User: The target is dephospho-CoA kinase: MKIIGLTGGTGSGKSTVVLLLSQLTKAYIIDADKIGHQIILKGQPAYYDIIQHFGREILKEDGEINRKCLGKIVFSDKNSLKILNQITHPRIKEEILKKIEQIKKSYSSYNYIVIDAALLIEAQLHKIVDEVWVVYAEEEKRIQRIMKRDGLNMEQAANRIKAQMPWEEMKKYADQIIDNGKDEEFTLKQLKCIVSKDINF

The starting nanobody, numbered sequentially along its chain: QVQLVESGGGLVQAEGSLRLSCLVSGDAFSDYALGWYRQAPGKQREFVARIRADDRARYADSVRGRFTISKDNSKKTLYLQMGSLQPEDTAVYYCRLVSLDDYWGQGTQVTVSS

Folding the sequences together gives this model.
């Protein structure tokens, strides 16, 4: 069993890779972005730590954290982002490690555990996996996909890409690169090649 | 654009040592993972070792503890130090750059005699 960190820029098609991999082999998917949302829910330890530092003004009417409001604060202030990450990243990692141990204890015959994380590298999750797989697509394809998916114009989609870790940095962390900029058959061929080297000796 | 040239193969006795080198042309050396694969006669090409651009190394179970992968960014050279060689290690060894365009060297023969 191999633990994979799967990441890629917005519009690269990470979800397509997850789907195709799950069709090829038995893989357990851990959605790290969902865990990140769950650990800041009302009543969670991180919820109270965030309020203590950022104040109650970041809350919505229902008492949950307004992620858009919090996002504006940390986008404009590096120190605030550092504090938020110090509060959240250890708890995300802890939850992922607990999940991995639960899967190992269940005696399941999974070939892969996949940590599906848009911010895999930024959250230092690449340090707890066996391999990092990076999903790639050309910027023009990503722009088109973001425009269609999110109803954005070209400038808005390009700005979303600019806000992320650039490809030139992200690729340095990759053990495998999966080009999802062409058709699904091309993506599947790459995945078959990677999986065959892990399973069929 | 990118060329990989292996060297350092040869004939060696069992329990011997050998060091393979792979010279990588172009600007891609420091940006991508680099690896060694091997193919014995009548068998499929198999993974041996890989080193990421951030210097993390991985090994196939069959070579763990015997082989060491390393790189020199200033010389654009990937290395494989092979120790405790056995006849089962006899193969053509290929250098690979893990990028969008899969780049492979031509291979270097390693023969381990009993």

Expert: All structures and binding effects here come from computational prediction, and none is measured.

User: What does Ala33→Asn do? In the nanobody's CDR1, Ala33 only grazes target Ala174 and Asp175.

Expert: The variant is far less likely to bind, by the model, and has no reliable pose. A larger polar side chain may be awkward here in this template, though the contacts don't establish why.

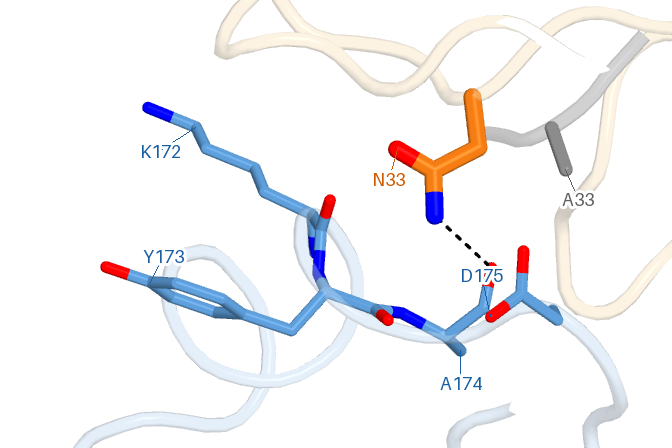
Ala33→Asn near target Ala174 and Asp175, with the old side chain gray, the new one orange and target residues blue. Dashes in these pictures mark polar contacts in a single prediction; the description keeps to bonds found in a majority of the models.

User: And Arg52→Lys? This CDR2 arginine lies against target Tyr173, Ala174 and Asp175, hydrogen-bonding to the Tyr173 backbone and forming a salt bridge with Asp175.

Expert: It is predicted to weaken binding sharply, leaving no trustworthy pose. Lysine keeps the charge, so arginine's flat guanidinium group, which can donate hydrogen bonds in several directions, probably matters too.

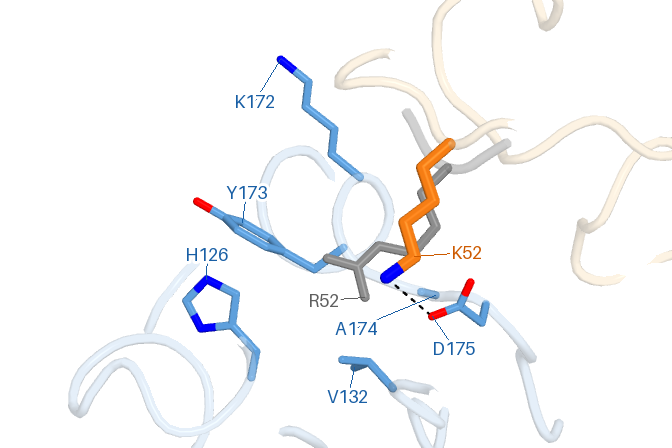
Arg52→Lys beside target Tyr173, Ala174 and Asp175.

User: What about Asp54→Trp, Arg96→Gln and Leu100→Trp together? Asp54 in CDR2 brushes target Lys172 and Tyr173. In CDR3, Arg96 sits near the like-charged target Lys197, and Leu100 rests on Tyr136, Ile177 and Asp179.

Expert: This variant ranks far worse, and the model cannot place it with confidence. Two bulky tryptophans could outweigh any relief of charge repulsion, but no single mutation can be blamed.

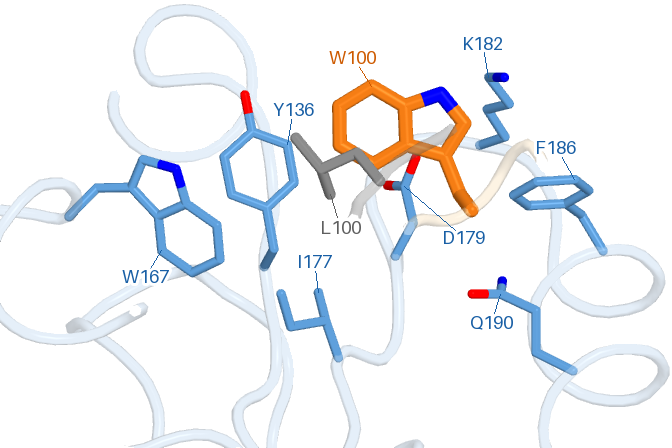
Leu100→Trp, overlaid on the template's pose, near target Tyr136, Ile177 and Asp179.

User: Next are Asp31→Tyr, Arg50→Lys and Ser99→Trp. Asp31 in CDR1 pairs with target Lys171 near Glu168, Arg50 in CDR2 bridges to Glu131 and Asp175, and Ser99 in CDR3 skims Ile177.

Expert: Predicted affinity decreases steeply, and no dependable pose emerges. Losing the acid that faces Lys171 or adding bulk near Ile177 could contribute, but the effects are inseparable.

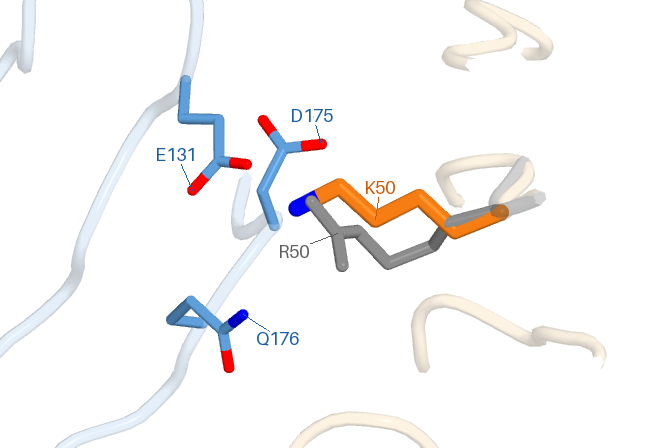
Arg50→Lys, overlaid on the template's pose, near target Glu131 and Asp175.

User: How do Ala33→Pro, Asp55→Gly and Asp101→Ser fare? Ala33 lightly meets target Ala174 and Asp175, while Asp55 in CDR2 and Asp101 in CDR3 have no lasting contacts.

Expert: They are predicted to destabilize the complex greatly, again without a credible pose. Proline restricts the backbone and glycine loosens it, so altered loop shapes are one possible cause.

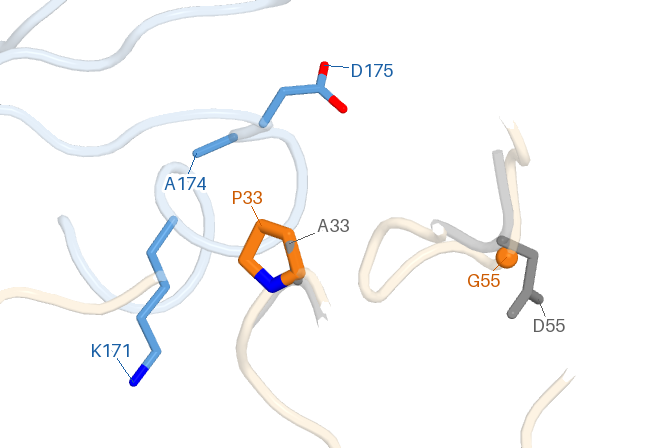
Ala33→Pro and Asp55→Gly, with target Lys171, Ala174 and Asp175.

User: What of Ala53→Gly? This CDR2 alanine presses against target Lys172.

Expert: The mutation is predicted to strengthen binding and becomes the template. Gly53 makes a backbone-to-backbone hydrogen bond with Lys172, while binder Asp54 settles against target Tyr173 and binder Val98 against target Gln176. Removing the methyl group probably lets the loop sit more snugly on this helix.

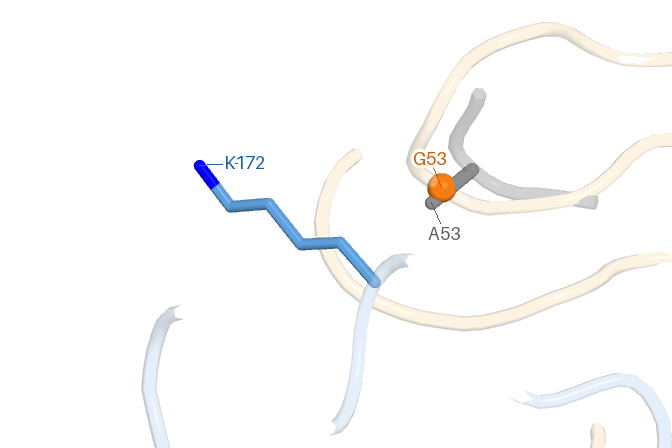
Ala53→Gly beside target Lys172.

User: Then Ala28→Leu and Leu34→Val in CDR1, with Ala57→Ile in CDR2? None of the three has a steady target contact.

Expert: The variant ranks better, so all three carry forward into the template. The new residues also stay off the target, but binder Asp102 gains a salt bridge with target Lys197, and binder Arg50 loses its bridge to Glu131. The benefit may come indirectly from loop positioning, and no one mutation can take the credit.

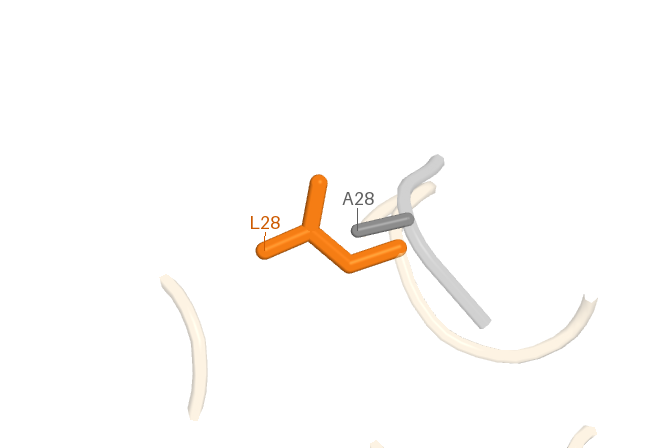
Ala28→Leu, with no target residue close enough to be drawn.

User: What happens with Arg52→Asn? The arginine still holds target Tyr173, Ala174 and Asp175.

Expert: Predicted affinity decreases. Asn52 makes only glancing contact with that stretch. Binder Arg56 leaves target Lys127 to pick up the Tyr173 hydrogen bond and Asp175 salt bridge, and binder Arg50 regains Glu131. These stand-ins apparently cannot match an arginine anchored at position 52.

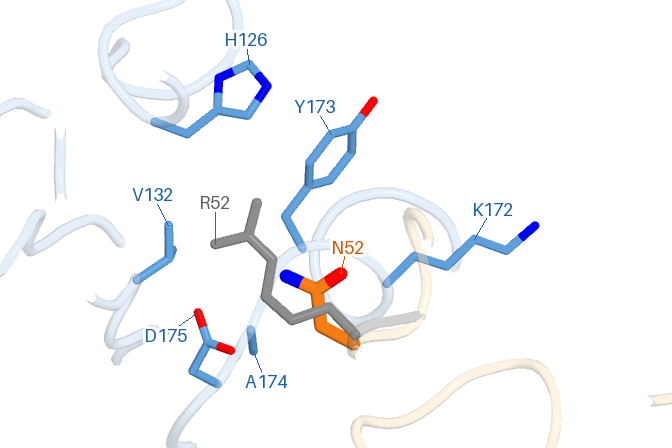
Arg52→Asn near target Lys172, Tyr173, Ala174 and Asp175.

User: And Ser30→Asp, Ala33→Asn and Asp55→Gly together? Only Ala33 reaches the target, faintly, at Ala174 and Asp175.

Expert: This combination is less likely to bind, by the model. Asn33 now hydrogen-bonds to the target Asp175 backbone, and binder Asp31 adds a salt bridge with Lys172, but binder Arg96 and Val98 both lose target Gln176. Asparagine can evidently fit on this template, though the gains in CDR1 may come at CDR3's expense.

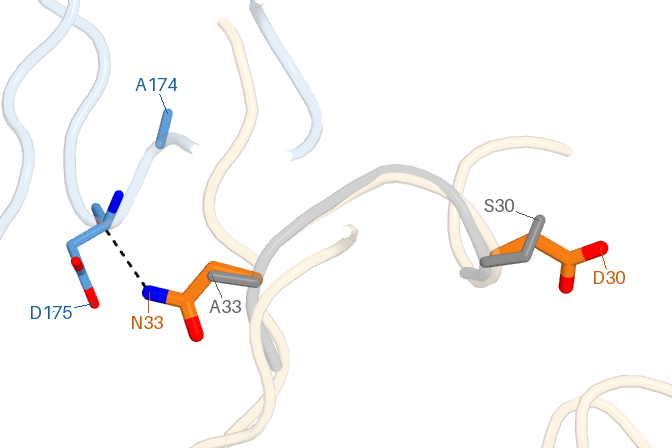
Ala33→Asn and Ser30→Asp, with target Ala174 and Asp175.

User: How about Val98→Arg in CDR3, where the valine leans on target Gln176?

Expert: Predicted affinity is essentially unchanged, so the template stays. Arg98 hydrogen-bonds to Gln176 and the Ile177 backbone, and binder Asp31 pairs with target Lys172. However, binder Arg96 loses its Gln176 bond and Arg52 its packing against Tyr173, so the gains and losses seem to cancel.

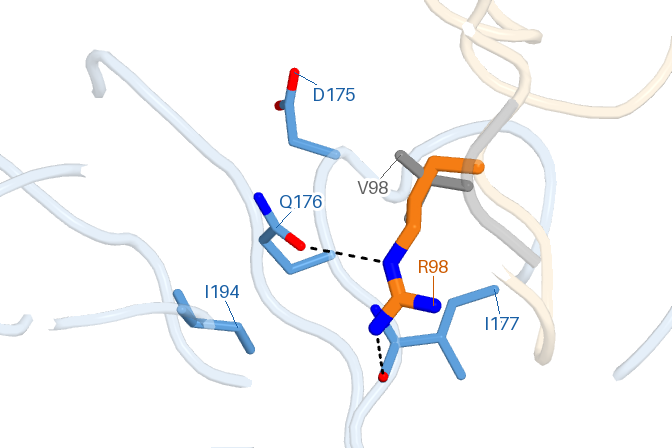
Val98→Arg beside target Gln176 and Ile177.

User: Asp102 in CDR3 forms a salt bridge with target Lys197. What does Asp102→Glu do?

Expert: It ranks about the same and is not kept. Glutamate preserves the bridge, although binder Arg52 and Val98 lose their packing against target Tyr173 and Gln176. The flexible lysine can presumably reach either acid.

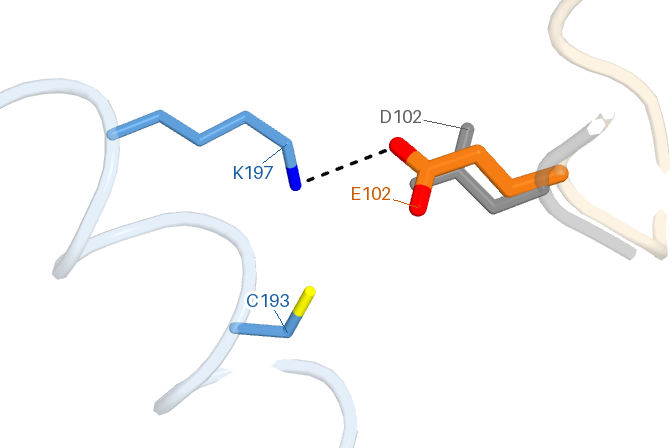
Asp102→Glu near target Cys193 and Lys197.

User: What about Gly53→Ser? The glycine's backbone bonds to that of target Lys172.

Expert: Serine is predicted to destabilize the complex severely. The hydrogen bond survives, and the side chain adds packing against Lys172. The contacts don't explain so large a drop, but crowding or a backbone shape that suits glycine might.

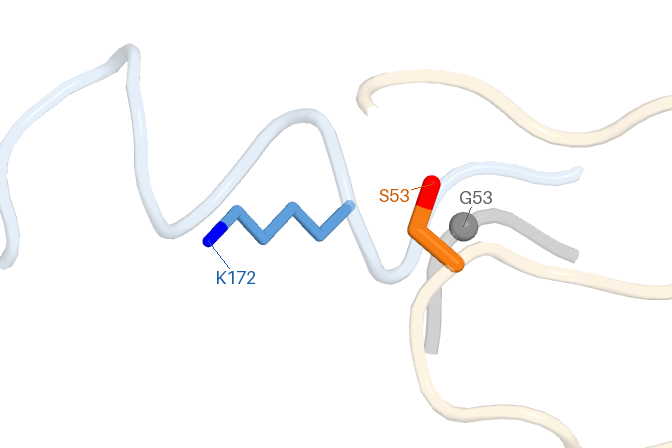
Gly53→Ser beside target Lys172.

User: And Gly53→Ala, restoring the original residue at that same Lys172 contact?

Expert: It ranks worse, though by less than serine. Alanine also keeps the hydrogen bond and touches Lys172, so that bond alone cannot explain glycine's advantage. Having no side chain appears to be what counts.

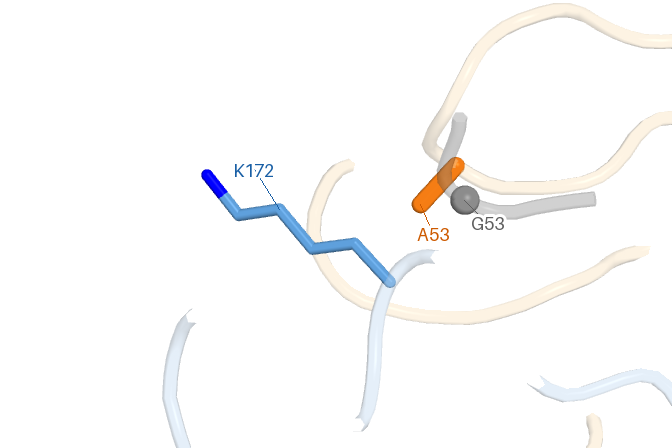
Gly53→Ala beside target Lys172.

User: Consider Arg50→Asp, Arg96→Phe and Leu100→Ile. Arg50 now engages target Asp175 and the Asp130 backbone, Arg96 bonds to Gln176 and lies against Lys197, and Leu100 contacts Tyr136.

Expert: The variant is much less likely to bind, by the model, and its pose is unresolved. An acid facing Asp175 would plausibly be repelled, and phenylalanine cannot supply the Gln176 hydrogen bond, but neither effect is isolated.

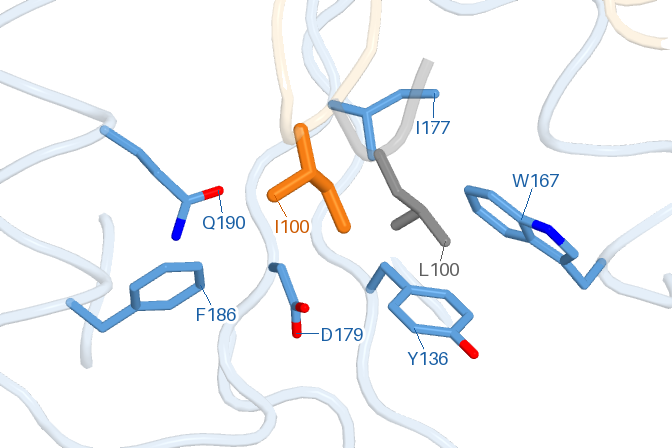
Leu100→Ile, overlaid on the template's pose, near target Tyr136, Ile177 and Asp179.

User: What of Arg50→His, Arg52→Met and Asp54→Asn? Both arginines form salt bridges with target Asp175, while Asp54 bonds to the Lys172 backbone and rests on Tyr173.

Expert: Together they are predicted to weaken binding. His50 hardly reaches the target, Met52 merely lies against Asp175, and Asn54 keeps the old contacts. Binder Arg58 takes up a bridge to Asp175, and Arg56 shifts from target Lys127 to His126. Losing Arg52 is a likely contributor, given the earlier substitutions there.

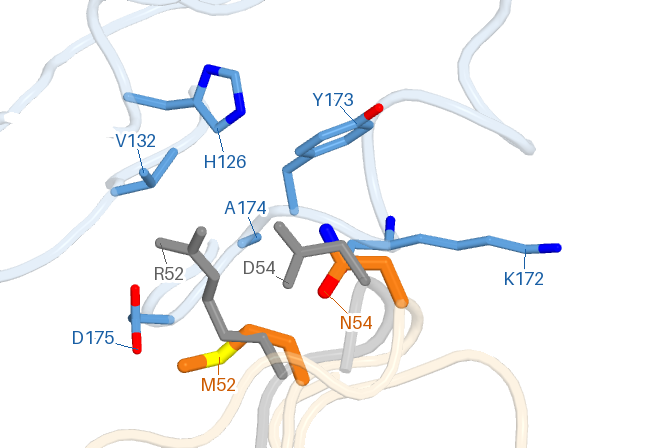
Arg52→Met and Asp54→Asn near target Lys172, Tyr173 and Asp175.

User: And Arg50→Leu alone, replacing that partner of target Asp175 and the Asp130 backbone?

Expert: The model sees little difference in the likelihood of binding, and the template stands. Leu50 scarcely meets Asp175, and binder Asp102 loses its bridge to target Lys197. Binder Arg58 steps in to pair with Asp175, which probably makes Arg50 dispensable while Arg52 remains.

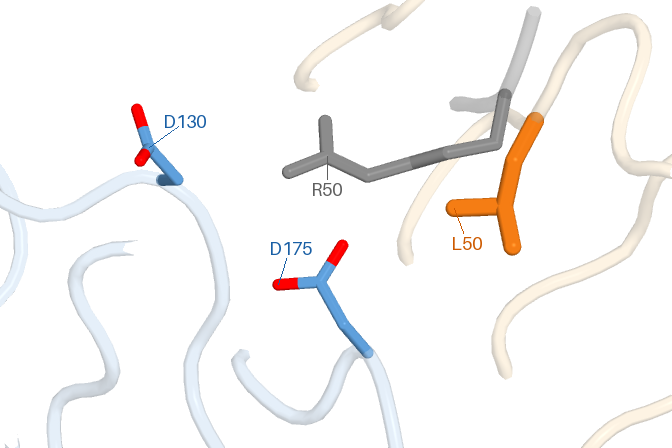
Arg50→Leu near target Asp130 and Asp175.

User: Which design comes out best overall?

Expert: The one carrying Ala28→Leu, Leu34→Val, Ala53→Gly and Ala57→Ile. It ranks far better than the start, with a moderately confident predicted interface.

Its sequence is: QVQLVESGGGLVQAEGSLRLSCLVSGDLFSDYAVGWYRQAPGKQREFVARIRGDDRIRYADSVRGRFTISKDNSKKTLYLQMGSLQPEDTAVYYCRLVSLDDYWGQGTQVTVSS

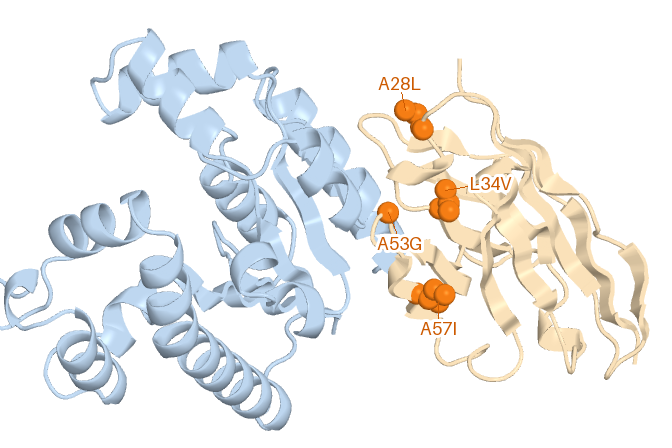
The whole final complex, with the target pale blue, the binder pale orange and side chains that differ from the start as orange spheres.

User: What does this target want from a binder?

Expert: The predictions favor a close fit of CDR2 along target Lys172 to Asp175. Binder position 52 prefers arginine, which combines packing, a backbone hydrogen bond and a salt bridge, and position 53 prefers glycine. Binder Arg50 and Arg58 face the acidic Asp130, Glu131 and Asp175, although leucine is tolerated at 50.

Around that core, the favored design sets Asp31 against target Lys171, Tyr32 against Lys171 and Ile177, Arg96 against Gln176, and Leu100 against Tyr136, none of them tested alone. Position 98 accepts valine or arginine, and 102 either acid. The indirectly helpful trio of Leu28, Val34 and Ile57 is best kept together.

The predictions disfavor replacing Arg52, even with lysine, or adding even a small side chain at 53. Combinations that change Ala33, bring tryptophan into CDR3 or put an acid at 50 also fare poorly, though the blame there is uncertain.